# Reading the interface of a minibinder for a metal-sensitive regulator

The target, from a Chloroflexota metal-sensitive transcriptional regulator: MRTSKEDALKRLSYIEGHLRGIRKMVEEDAYCVDILKQTHAIGRALDKFDEVLVRDHIGHCVPEGIRDGRDEQVLGELVQLFEVSRR

The starting minibinder, 92 residues long: SLEELLKSKNQRVRIVAIIAQELHKLAKNDGLDPEAVGNILRGFFEAVKASADEDDEEVPSEADPFAEFMFEFFKDSGQDEIARYFLSLLLQ

A model of the two together, with the target as the first chain:
């Protein structure tokens, strides 16, 4: 739980620093293909961050929901997680 | 295998693999009714399969490694109806 939050925040810090680097590349008129490669790297970093959140949700909220008899809500939330990951 | 799906380049495949893996862990650990977890897994895979058909994907092959894993788990747990659902996915 707290370890998952710390990992999520570390991943966000990485993404923030990377995005500042991309902003600098734009300001310096870097070649657009190089910028696109960096935005793809941010996309992959966001994907990994999302996966941390999914594991945390299942480790925490899903067991509580099942124990509380909220199975339909749990299913709906899992479907929403999958739908959010659609490209 | 599930481990290969966790390393897929397609995040949607990775998310499905993560959900299956984590729900399976919950069903094996104390405190949760395997039938409740199994019903949730079945409903989730039905939703995933419907989404794949919507995207005009030819084969629900992304679900096949999950189906084998889930069939064995629910067969061993005595959840015959849920196990038959996953067996039907394997026989497609």
């Amino acid at each position: 739980m707290r370890t998952s939050k710390e990992d999520a925040l570390k991943r966000l810090s990485y993404i923030e620093g990377h995005l500042r680097g991309i902003r600098k590349m734009v300001e310096e008129d870097a070649y657009c293909v190089d910028i696109l490669k960096q935005t793809h790297a941010i996309g992959r970093a966001l994907d990994k961050f999302d996966e941390v959140l999914v594991r945390d949700h299942i480790g925490h909220c899903v067991p509580e929901g099942i124990r509380d008899g909220r199975d339909e809500q749990v299913l709906g939330e899992l479907v929403q997680l999958f739908e959010v990951s659609r490209r | 295998s599930l481990e290969e799906l966790l390393k897929s380049k397609n995040q949607r495949v990775r998310i499905v693999a993560i959900i299956a893996q984590e729900l399976h862990k919950l069903a094996k650990n104390d405190g949760l009714d395997p039938e409740a977890v199994g019903n949730i897994l079945r409903g989730f895979f039905e939703a995933v399969k419907a989404s794949a058909d919507e995207d005009d994907e030819e084969v629900p092959s992304e679900a096949d490694p999950f189906a084998e894993f889930m069939f064995e788990f629910f067969k061993d747990s005595g959840q015959d109806e849920i196990a038959r659902y996953f067996l039907s996915l394997l026989l497609q």

The site is mostly helical. Binder helix 2 runs past the target's charged D47, E51 and R55 and, with helix 3, covers a hydrophobic surface that includes target I58, V62, I66, L78 and F82. Target R86 and R87 lie in a loop at one edge.

All structures and effects here come from computational prediction, not measurement. Each mutant is compared with the parent sequence, meaning the best design so far. Mutations always refer to the binder.

## 1. E22→D and F44→Y

This pair seems to strongly disfavor complex formation, and no reliable pose emerges. In the parent, binder E22 forms a salt bridge with target R55, while binder F44 rests on target L78 and F82. Aspartate shortens the reach and tyrosine brings a hydroxyl into nonpolar surroundings, so either could be responsible.

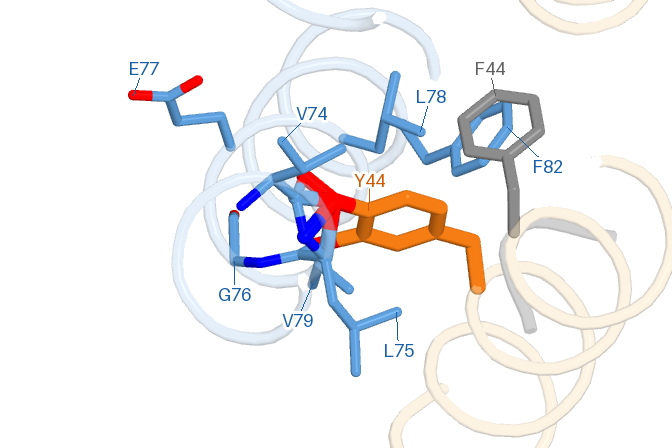
F44→Y near target L78, V79 and F82, with the old side chain gray, the new one orange and target residues blue. Here and below, any dashes link polar atoms that lie close in one sampled model; the text follows the consensus of the predictions, so the two can differ.

## 2. R14→N and S51→D

The mutant is predicted to bind less tightly than the parent sequence. On helix 2, R14 pairs with target D47 and E51, whereas the short, neutral asparagine only grazes E51. On helix 3, the new aspartate gains a salt bridge to target R86, apparently too little to compensate.

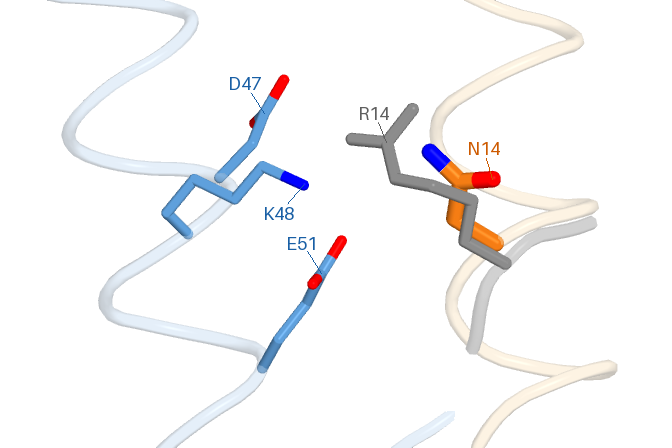
R14→N beside target D47, K48 and E51.

## 3. R12→D and A47→L

Modeling suggests that the binder loses affinity. Binder R12 lies along target F82, S85 and R86; aspartate pairs with R86 but gives up the rest. The leucine on helix 3 adds contact with target L75, while binder I19 leaves target L78. Packing may matter more here than matching charges.

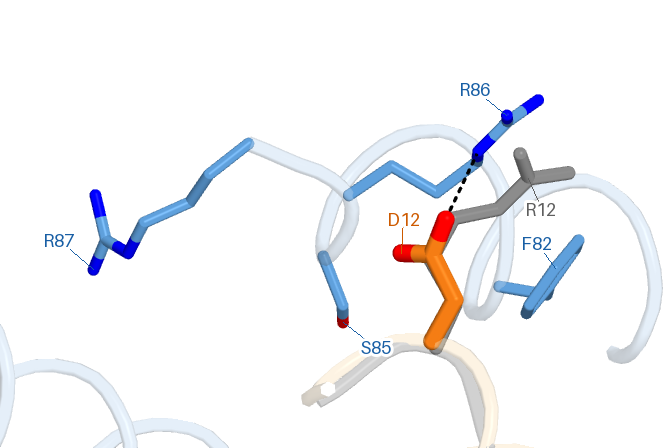
R12→D beside target F82, S85 and R86.

## 4. Q11→N and I18→W

These helix 2 mutations make the predicted interaction much weaker, with no dependable placement of the binder. Q11 normally hydrogen-bonds to the backbone of target D47, and I18 fits against target E51 and R55. Asparagine may fall short, or tryptophan may crowd its neighbors.

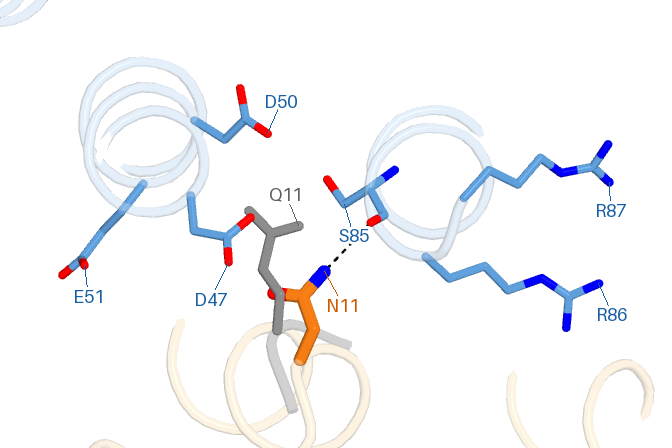
Q11→N near target D47, D50 and E51.

## 5. R12→I and G43→V

Predicted binding decreases. Isoleucine keeps target F82 and R86 but loses S85. Valine on helix 3 reaches target L75, which glycine scarcely touched, yet binder L23 loses target L78. The added hydrophobic bulk may simply trade one contact for another.

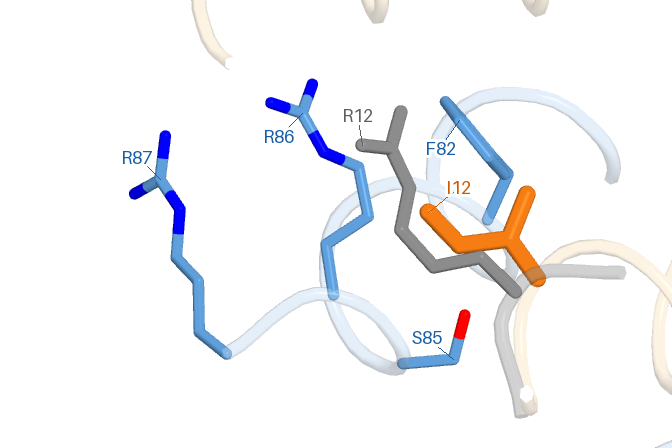
R12→I next to target F82, S85 and R86.

## 6. I19→T and E62→K

The changes seem to disfavor the complex heavily, leaving its geometry uncertain. Binder I19 sits against target I58 and L78, a poor setting for a smaller, polar threonine. That is the likelier cause, since binder E62 on helix 4 has no stable target contact, though its charge reversal could act indirectly.

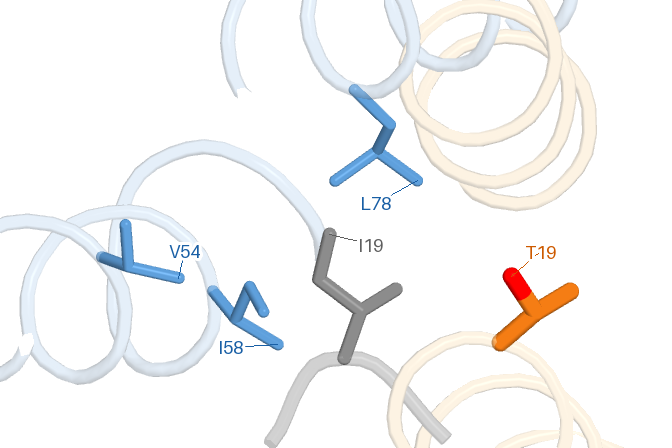
I19→T, overlaid on the parent's pose, with target V54, I58 and L78.

## 7. I40→F and V48→L

This helix 3 mutant is expected to bind less tightly. Phenylalanine keeps target I66 and V74 and trades D71 for V62, L75 and L78; leucine stays on target F82. However, binder L23, L26 and F44 lose target L78, V62 and F82, respectively. The larger side chains seem to displace existing packing.

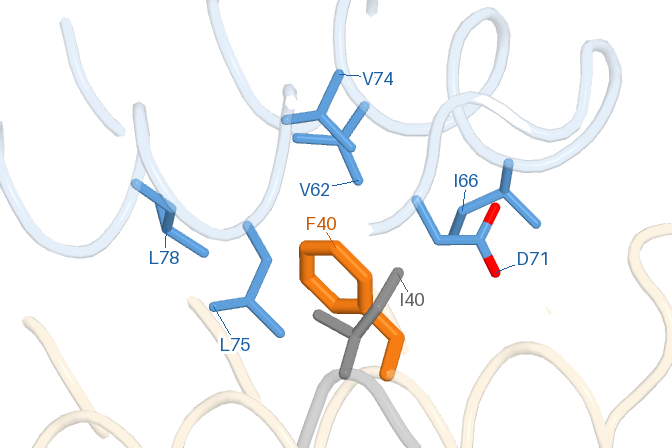
I40→F among target V62, I66, V74, L75 and L78.

## 8. E22→L and L32→I

Modeled affinity falls sharply, and no trustworthy pose remains. Leucine cannot reproduce the salt bridge from binder E22 to target R55. Isoleucine changes the branching of a loop residue that rests on target P63, I66 and R67. The lost charge is the more obvious suspect.

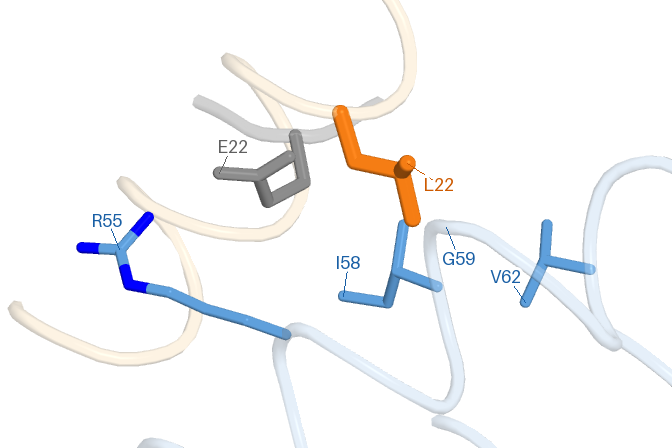
E22→L, overlaid on the parent's pose, near target R55 and I58.

## 9. L23→I and L26→F

The computed interaction becomes weaker. Isoleucine still touches target L78. The ring at binder position 26 keeps target P63 but exchanges V62 for I58 and G59. Branching near the backbone or extra bulk may fit helix 2 poorly, but the contacts give no clear explanation.

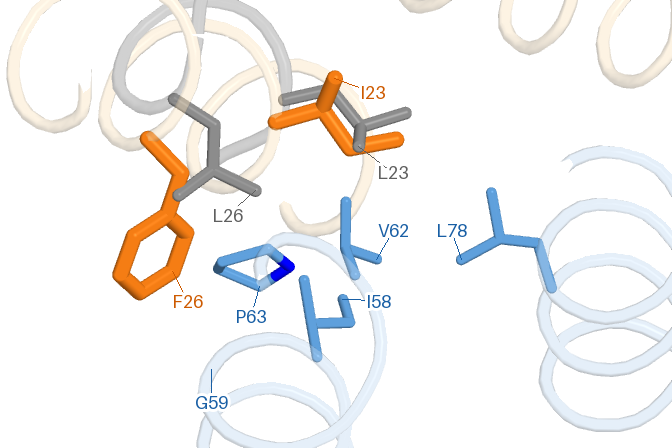
L23→I and L26→F facing target I58, G59, V62, P63 and L78.

## 10. I15→V and V16→I

Predicted binding is essentially unchanged. Binder position 15 still meets target S85, and position 16 still meets target F82. Removing one carbon and adding another next door appears tolerable on this stretch of helix 2. The parent sequence stays.

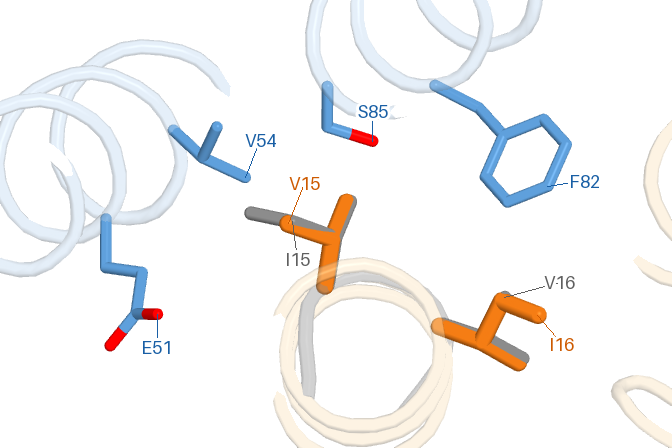
I15→V and V16→I near target F82 and S85.

## 11. L32→I and E81→D

The pair seems to leave complex formation about the same, and is not adopted. Isoleucine preserves the loop's contacts with target P63, I66 and R67, and binder position 81 on helix 5 makes no lasting contact either way. This tolerance points toward E22→L as the main problem in mutant 8.

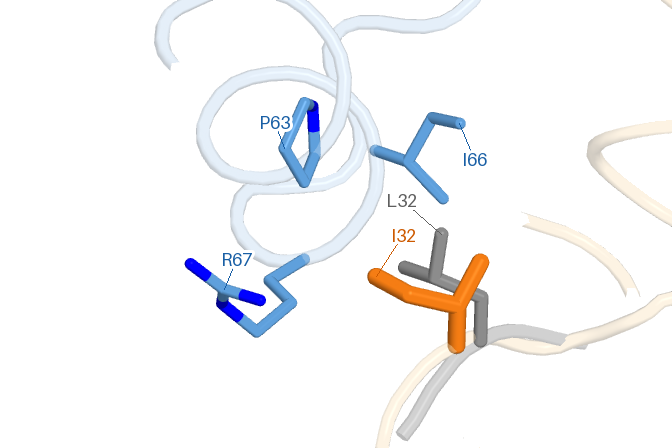
L32→I against target P63, I66 and R67.

## 12. V16→A and F44→L

The mutant is predicted to bind more weakly. Alanine still touches target F82, but leucine loses the phenylalanine's hold on target L78 and F82 and merely brushes L75. Shrinking both side chains probably leaves this hydrophobic patch underfilled.

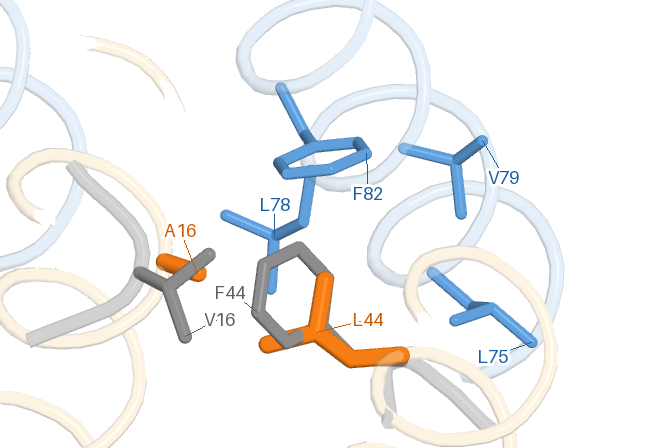
V16→A and F44→L near target L75, L78 and F82.

## 13. L23→F and A27→V

Modeling suggests that the binder gains affinity, and this mutant becomes the parent sequence. Where binder L23 touched only target L78, phenylalanine spans I58, V62 and L78, although binder L26 cedes V62. Fuller packing is a plausible cause. Binder position 27 makes no consistent target contact, but valine could help indirectly.

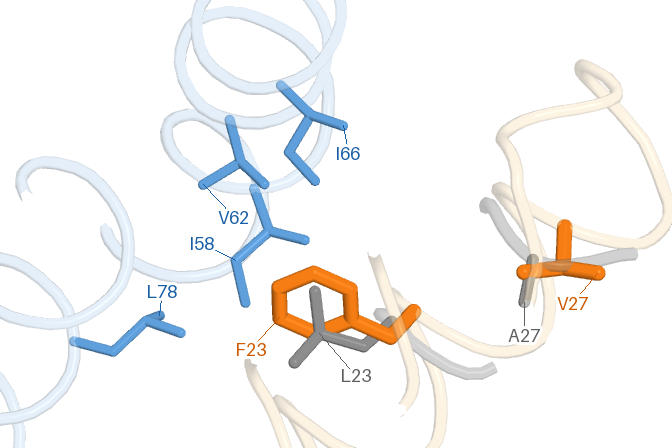
L23→F and A27→V with target I58, V62 and L78.

## 14. R14→H and L26→M

These mutations make the predicted interaction far weaker. Histidine hydrogen-bonds to target E51, but the arginine's salt bridges to D47 and E51 disappear, as do hydrogen bonds from binder Q11 and R12. Methionine keeps target I58 and P63 and adds V62, so the polar losses look more important.

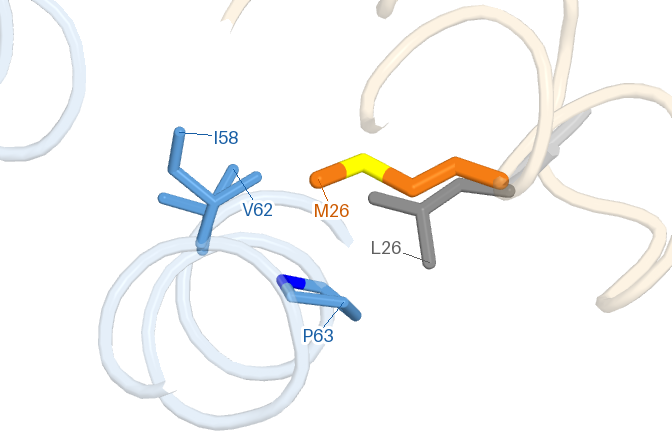
L26→M beside target I58, V62 and P63.

## 15. N10→E and L26→V

Predicted binding declines. The shorter valine keeps target P63 but no longer reaches I58. In the loop before helix 2, glutamate loses the asparagine's faint contact with target R87 despite its complementary charge, and binder R12 lets go of target S85 and R87. Either end could contribute.

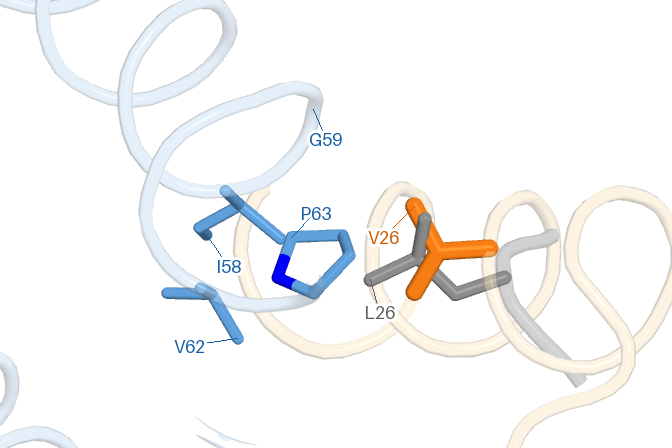
L26→V near target I58, V62 and P63.

## 16. L32→I and P60→L

This combination seems to favor complex formation, and both mutations are kept. Isoleucine retains target P63, I66 and R67, while binder position 60 has no persistent target contact before or after. Binder R12 gains packing against target R86. Replacing proline may let helix 4 settle differently, but the mutated residues' own contacts do not explain the gain.

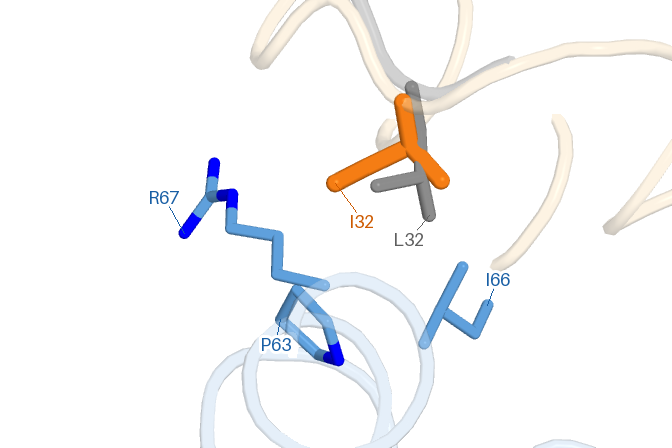
L32→I alongside target P63, I66 and R67.

## The resulting design

The best design carries L23→F, A27→V, L32→I and P60→L: SLEELLKSKNQRVRIVAIIAQEFHKLVKNDGIDPEAVGNILRGFFEAVKASADEDDEEVLSEADPFAEFMFEFFKDSGQDEIARYFLSLLLQ

It is predicted to bind far better than the starting design, through a confidently modeled interface.

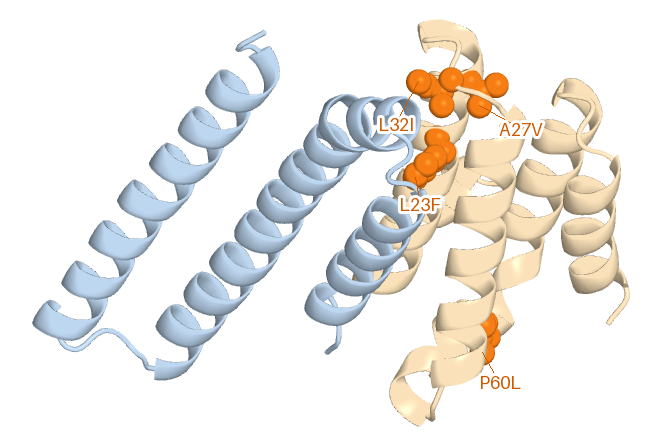
The final complex, with the target pale blue, the binder pale orange and side chains that differ from the start as orange spheres.

## What this target wants

The mutations came in pairs, so preferences at single positions are inferences. On the polar side, the predictions favor long side chains: binder R14 for target D47 and E51, binder E22 for target R55, and binder R12 along target F82, S85 and R86. Binder Q11 supplies a hydrogen bond to the target backbone.

On the hydrophobic side, they favor binder F23 across target I58, V62 and L78, supported by binder I19, and binder F44 on target L78, V79 and F82. Medium aliphatic residues suit binder positions 18, 26, 32, 40 and 48, with some latitude at 15 and 16. Binder V27 and L60 accompany the predicted gains without steady target contacts.

The predictions argue against shortening or neutralizing the charged anchors, adding polar groups at binder positions 19 or 44, and placing rings at 18, 26 or 40. Extra contacts appear to offer little when they cost established packing or salt bridges.